# Recognition of a Tol-Pal-associated thioesterase by a nanobody

The target was the Tol-Pal system-associated acyl-CoA thioesterase from Alteromonadaceae.

Target sequence: MNIFNIKARVYFEDTDAGGIVYHANYLKYMERARTDWIRNIGVSQQNLLEQSVAFVVKDITLSYKKSAKLDEMLTITCHPLKIGNVSVAIEQQIYNKNDEILVSGLVKIACVDPKLQKPVKIPSSILREMRSDS

Starting nanobody, numbered sequentially: EVQLVESGGGLVQPGGSLRLSCAASGFDIIFYWMSWVRQAPGKGLEWIGRIMFFGSKSYNPSLKSLVTISRDNSKNTLYLQMNSLRAEDTATYYCAREHIIRQRFDYWGQGTTVTVSS

Folding the sequences together gives this model.
């Protein structure tokens, strides 16, 4: 089984005055990986909108080990730990090109009705795809 | 230098319990997936289970009721508790560090041997 991941280059806009990634911007890299993971299992943002659902972050825990610098190529992983009927717990890590771990994250996302801002069950078709891929 | 050293193996009677230790050096175990793997004489490798970054655990379903993985972060040490041991649990037990992206074990200990015999 292959762990889903994406690549991202650190651009100047991601860094602070010292040339390292500002700590909050790691969340953006992690969000891209989750979006692409969901797309990879066959669920586009358009499909979510048509079913009147969205995924939102409920909880995030980050642990920082080492900074990323301007122009580094990063690998951002996405590994679902638990796929519930309403929520998904996901472990994510960010590595540099030398396979050194930079940041670890534990992210819980929940399925919501975006108009009502209320939790809803993950549609059965999506849930099946998530569970068969994990 | 990355090193993993298993200990706690030995001879145990059927029905007994044993706790194995894996002392890690050269890296911090909280930043890696860590696994236990065993190899019975003349058999292939059998994955036992893993502990992940934030303490979540995953086990081989056939062994889940018999084993518990834990770690002591202050001692940089991984543990495997085994209960109700049987003759078929006779094996060399290894701890291993996982390389998540390359999906392999990149460092292994030398193993500790457990023999279950009356």
């Amino acid at each position: 089984m292959n762990i889903f991941n994406i690549k991202a280059r650190v651009y100047f806009e991601d860094t602070d005055a010292g040339g390292i990634v500002y700590h909050a911007n790691y969340l953006k890299y992690m969000e891209r990986a989750r979006t692409d993971w969901i797309r990879n299992i066959g669920v586009s943002q358009q499909n979510l909108l048509e079913q009147s659902v969205a995924f939102v972050v409920k909880d995030i825990t980050l642990s920082y080990k080492k900074s990323a610098k301007l122009d580094e190529m990063l690998t951002i992983t996405c590994h679902p730990l638990k796929i519930g009927n309403v929520s998904v717990a996901i472990e994510q890590q960010i590595y540099n090109k030398n396979d050194e771990i930079l940041v670890s994250g534990l992210v819980k996302i929940a399925c919501v009705d975006p108009k009502l801002q209320k939790p809803v069950k993950i549609p059965s078709s999506i849930l099946r795809e998530m569970r068969s891929d994990s | 230098e990355v090193q993993l050293v298993e200990s706690g193996g030995g001879l145990v009677q059927p029905g007994g319990s044993l706790r194995l230790s894996c002392a890690a050096s050269g890296f911090d175990i909280i930043f890696y997936w860590m696994s236990w793997v065993r190899q019975a004489p003349g058999k292939g490798l059998e994955w036992i289970g893993r502990i992940m970054f934030f303490g979540s655990k995953s086990y081989n379903p056939s062994l889940k009721s018999l084993v518990t993985i834990s770690r002591d972060n202050s001692k940089n040490t991984l543990y495997l508790q085994m209960n109700s041991l049987r003759a078929e649990d006779t094996a060399t037990y290894y701890c291993a560090r996982e390389h998540i992206i390359r999906q392999r074990f990149d460092y292994w200990g030398q193993g500790t041997t457990v023999t279950v015999s009356s």

Every structure and outcome described here was computed, and none was measured.

## The aromatic residues of CDR1 and CDR2 and the aliphatic pair of CDR3

The first step combined F31E in the binder's CDR1 with I101N in its CDR3, and predicted affinity decreased sharply. In the starting design, F31 had rested against target K65 and I101, while the binder's own I101 lay against target Y95. The variant could not be placed reliably on the target. Loss of hydrophobic surface was a plausible cause, though neither substitution could be blamed alone. The starting design remained the reference, the best design so far and the basis for the next step.

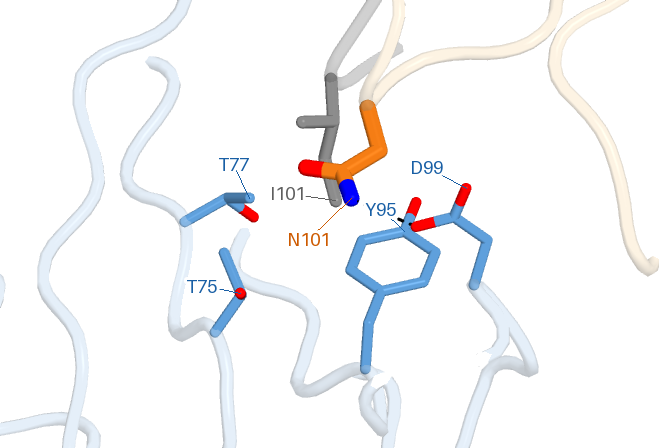
Binder I101N near target T75, T77, Y95 and D99, with the old side chain in gray, the new one in orange and target residues in blue. Dashes in these pictures mark polar contacts in a single prediction; the text follows the consensus of the predictions, so the two can differ.

F54W, in CDR2, left the modelled interaction about as strong as before. The phenylalanine had covered target S104, G105 and L106. The larger tryptophan also reached T61, L62, S63 and E91 and formed hydrogen bonds to S104 and the G105 backbone. These contacts did not explain the lack of benefit, and the reference stood.

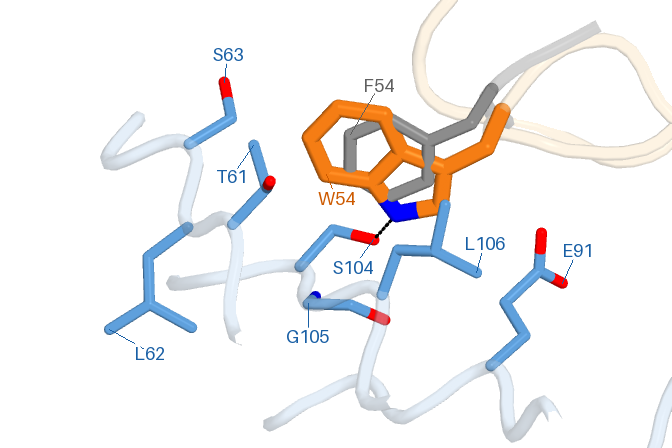
Binder F54W with target T61, L62, S63, E91, S104, G105 and L106.

Next door, F53H made no appreciable difference to predicted affinity and was set aside. Histidine kept the backbone hydrogen bond to target E91 and added hydrogen bonds to E91 and Q93, but gave up contact with target I101. The polar gains may have balanced the nonpolar loss.

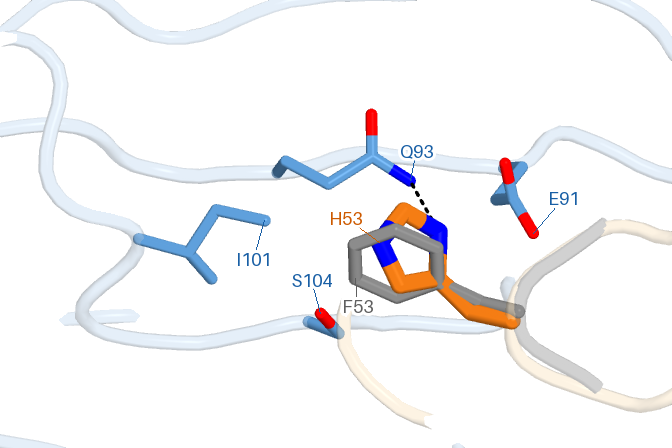
Binder F53H with target E91, Q93, I101 and S104.

The CDR3 substitution I100L was about level with the reference by the score and was not kept. Leucine met target I3 just as isoleucine had, suggesting that the branching of the side chain mattered little.

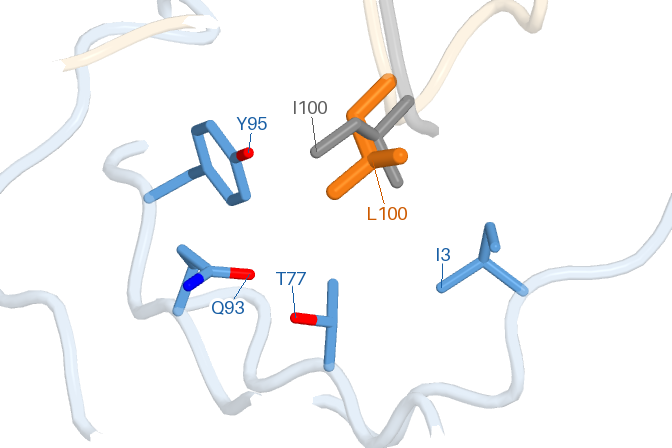
Binder I100L near target I3, T77, Q93 and Y95.

With W33Y in CDR1, expected affinity was essentially unchanged. Tyrosine preserved the contact with target H79 and the hydrogen bond to E91, and added a hydrogen bond to H79, but the smaller ring no longer reached I3. The exchange appeared even, and W33 stayed.

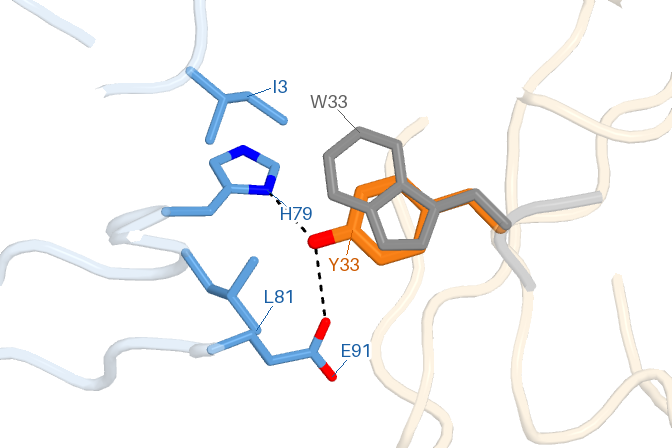
Binder W33Y with target I3, H79, L81 and E91.

## CDR3 and the target loop at D99

R102Y made the modelled interaction much weaker. Arginine had formed a salt bridge with target D99, which a neutral tyrosine could not supply. No dependable binding geometry emerged for the variant, leaving the cause uncertain.

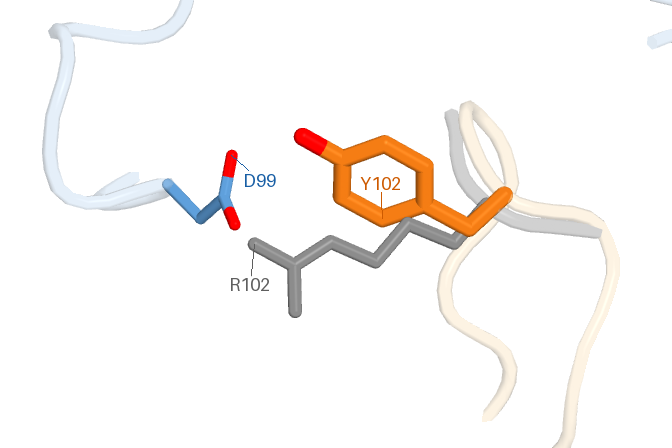
Binder R102Y beside target D99.

Reversing the charge with R102E left predicted affinity about the same. The salt bridge gave way to two neighboring negative charges, normally an unfavorable pairing, although new contacts elsewhere, such as binder F31 against target S63, may have compensated. The bridge therefore seemed dispensable, and tyrosine's difficulty more likely lay in its bulky, rigid ring. The reference kept R102.

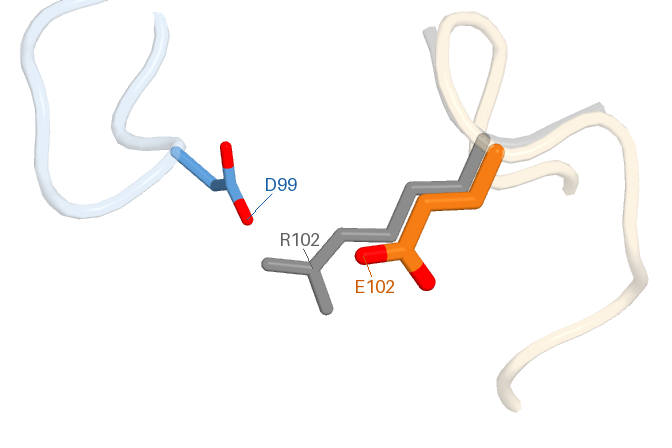
Binder R102E beside target D99.

H99N was expected to enhance affinity, and it entered the reference. Histidine had both pressed against target D99 and hydrogen-bonded to it, whereas asparagine kept only the bond. Binder I100 shifted from target I3 to Y95, and the backbone of binder F54 gained a hydrogen bond to target E91. The smaller residue may have let the loops settle more favorably.

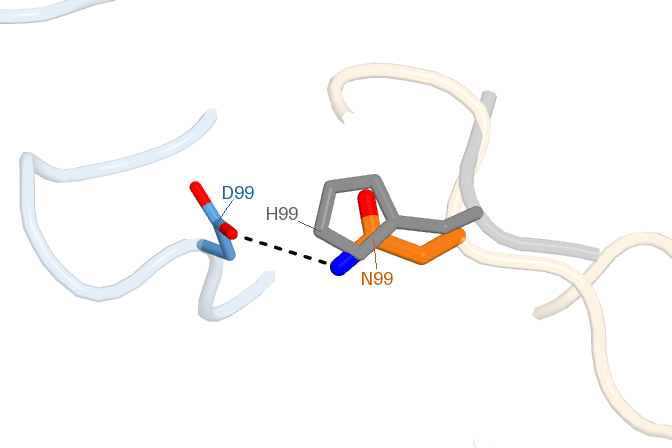
Binder H99N beside target D99.

At the same position, N99Y was inferior by the score, so asparagine stayed. Tyrosine bonded to and leaned on target D99 much as histidine had, while binder F53 lost contact with target I101. Taken together, the variants suggested that a compact polar group suited this site better than a ring.

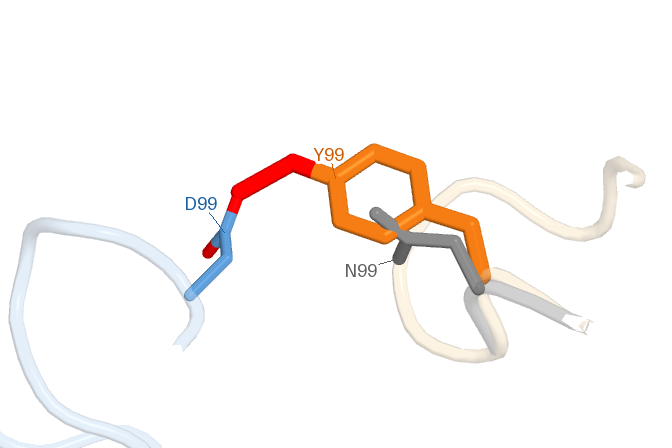
Binder N99Y beside target D99.

## The face of the target's strands

The next step paired F54W with I101L, and predicted affinity increased. Tryptophan again spread from target S104, G105 and L106 across to T61, L62, S63 and E91, with hydrogen bonds to S104 and the G105 backbone. Leucine took over isoleucine's place against target Y95. F54W had been neutral in an earlier background and I101L was never tried alone, so the gain could not be assigned to either. Both were carried forward.

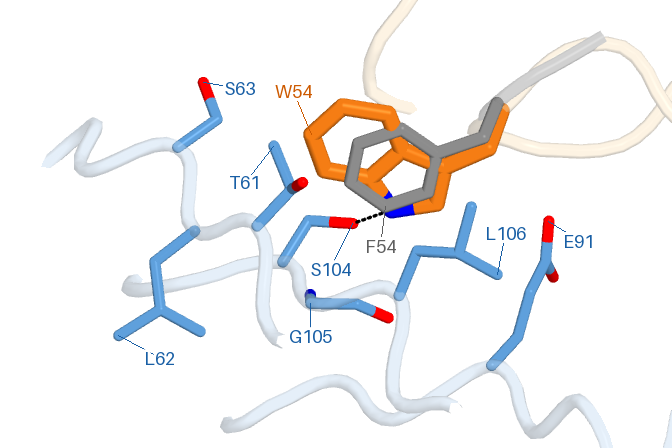
Binder F54W among target T61, L62, S63, E91, S104, G105 and L106.

After S56Y in CDR2, the modelled interaction got stronger, and the variant became the reference. Serine had touched only target L81, while tyrosine spanned L81 and L106. Covering this pair of hydrophobic leucines with a broad ring probably accounted for the gain. Nearby, the packing of binder F53 moved from target E91, Q93 and I101 to S63 and S104.

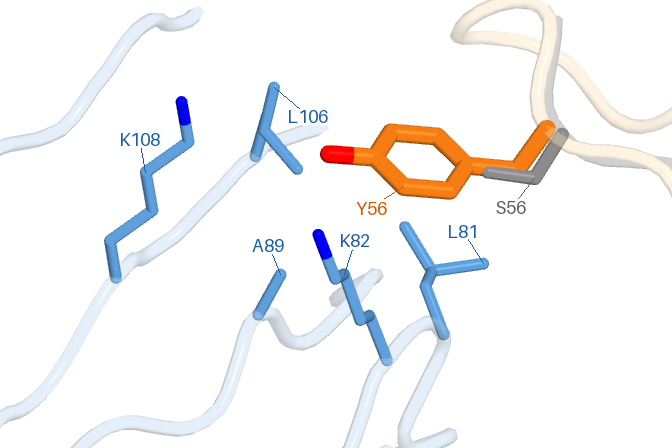
Binder S56Y with target L81, K82, A89, L106 and K108.

## CDR3 around target Y95 and D99

I100G was expected to reduce affinity greatly and was discarded. Isoleucine had lain against target Y95, but glycine, with no side chain, scarcely reached I3, Q93 or Y95. Hydrogen bonds from binder N99 to target D99 and from binder Q103 to target N2 also disappeared. Glycine's flexibility may have unsettled the loop as well as leaving a gap.

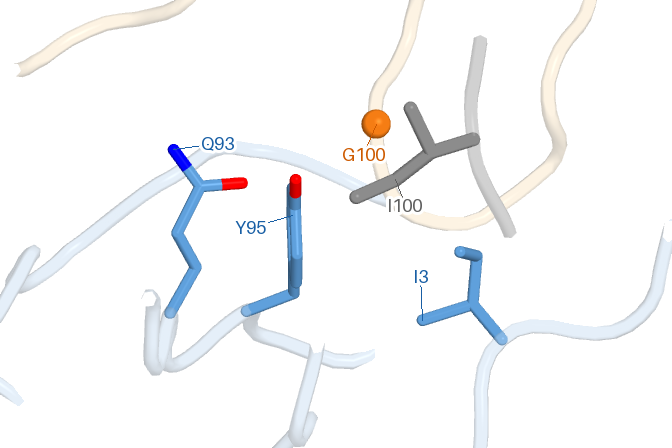
Binder I100G near target I3, Q93 and Y95.

R102Y, now made on the current reference, proved far inferior by the score. Tyrosine only grazed target D99, so the salt bridge was gone, along with binder N99's hydrogen bond to D99 and binder L101's contact with target T75. Since glutamate had earlier been tolerated, disturbance of neighboring residues seemed a better explanation than lost charge alone. Arginine was retained.

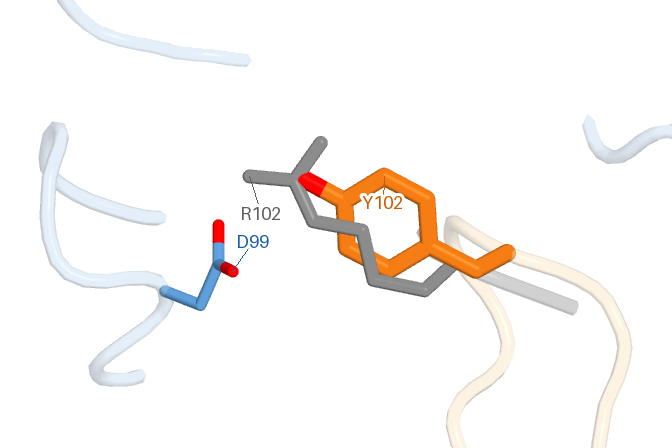
Binder R102Y next to target D99.

With I100T, predicted affinity decreased, and the reference was unchanged. Threonine is branched like isoleucine but shorter and polar, and it made only glancing contact with target Y95. Binder Q103 again lost its hydrogen bond to target N2. The penalty was milder than for glycine, consistent with a need for hydrophobic bulk that threonine partly met.

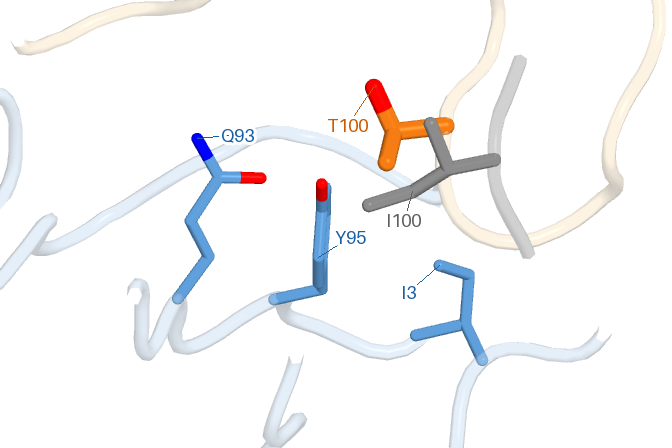
Binder I100T near target I3, Q93 and Y95.

The modelled interaction became far weaker with L101W. Leucine had fitted against target T75 and Y95, whereas the tryptophan variant had no trustworthy placement. The indole may have been too large for a site that accepted isoleucine and leucine, and L101 stayed.

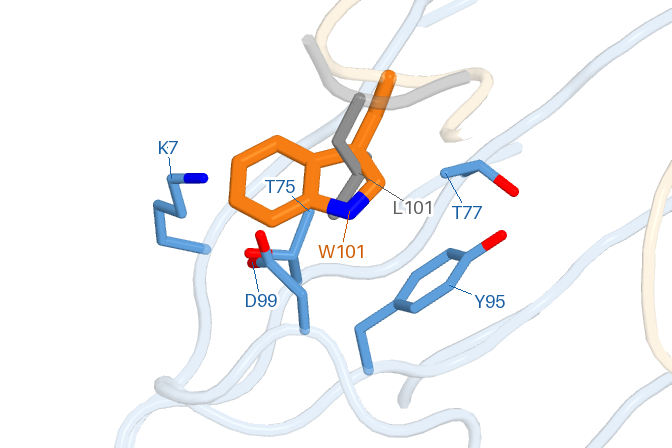
Binder L101W near target K7, T75, T77, Y95 and D99.

## CDR2 at target L81 and E91

Y56R brought a large decrease in predicted affinity and was not adopted. Arginine still touched target L81 and hydrogen-bonded to its backbone, but it lost L106. Binder W54 also lost its contact with target S63 and its hydrogen bond to S104. A flexible, charged chain was apparently a poor replacement for a ring over the leucines.

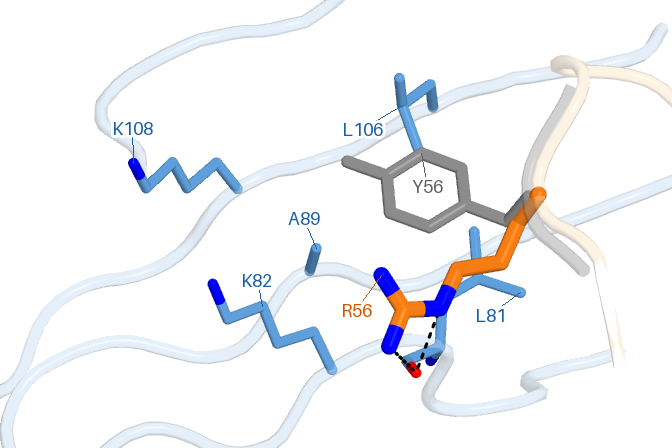
Binder Y56R with target L81, K82, A89, L106 and K108.

F53A was superior by the score and was kept. Alanine gave up the ring's contacts with target S63 and S104 but preserved the backbone hydrogen bond to E91. Binder F31 took over both contacts and gained a backbone hydrogen bond to target Q93. Removing one ring seemed to have made room for another to sit more closely.

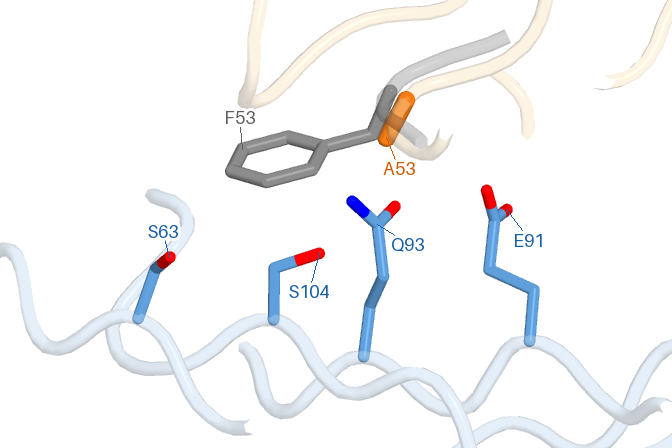
Binder F53A with target S63, E91, Q93 and S104.

## The assembled interface

The best design overall carried F53A, F54W, S56Y, H99N and I101L. Its predicted affinity was far above that of the starting nanobody, and its interface was modelled with confidence.

Final sequence: EVQLVESGGGLVQPGGSLRLSCAASGFDIIFYWMSWVRQAPGKGLEWIGRIMAWGYKSYNPSLKSLVTISRDNSKNTLYLQMNSLRAEDTATYYCARENILRQRFDYWGQGTTVTVSS

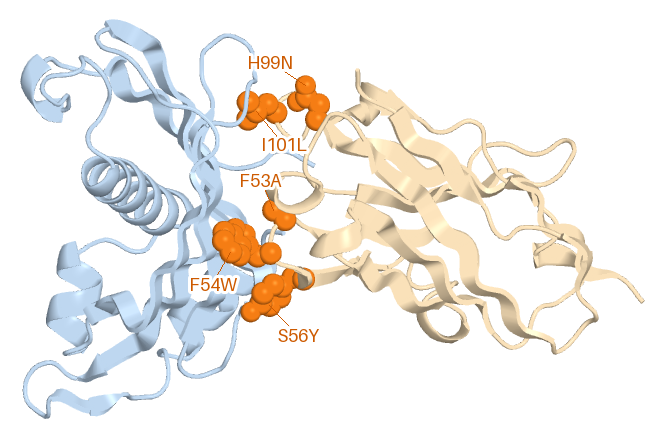
The final complex, with the target in pale blue, the binder in pale orange and the substituted side chains as orange spheres.

The predictions favored aromatic side chains laid across the target's strands: W54 over the surface from T61 to L106, Y56 over L81, A89 and L106, and tryptophan or tyrosine at binder position 33 against H79 and E91. They preferred a small residue at position 53, whose backbone bonded to target E91 while binder F31 covered S63, K65, I101 and S104.

In CDR3, they favored medium-sized aliphatic residues at positions 100 and 101, facing target Y95. A compact asparagine was preferred at position 99, although its hydrogen bond was not among the final contacts. Binder Q103 bonded to target N2, and R102 paired with D99, though its positive charge did not appear essential.

The predictions disfavored tyrosine at binder positions 99 and 102, a small or polar residue at 100, tryptophan at 101, arginine at 56, and polar replacements made together at 31 and 101. Overall, they rewarded well-fitted hydrophobic coverage more consistently than added side-chain hydrogen bonds.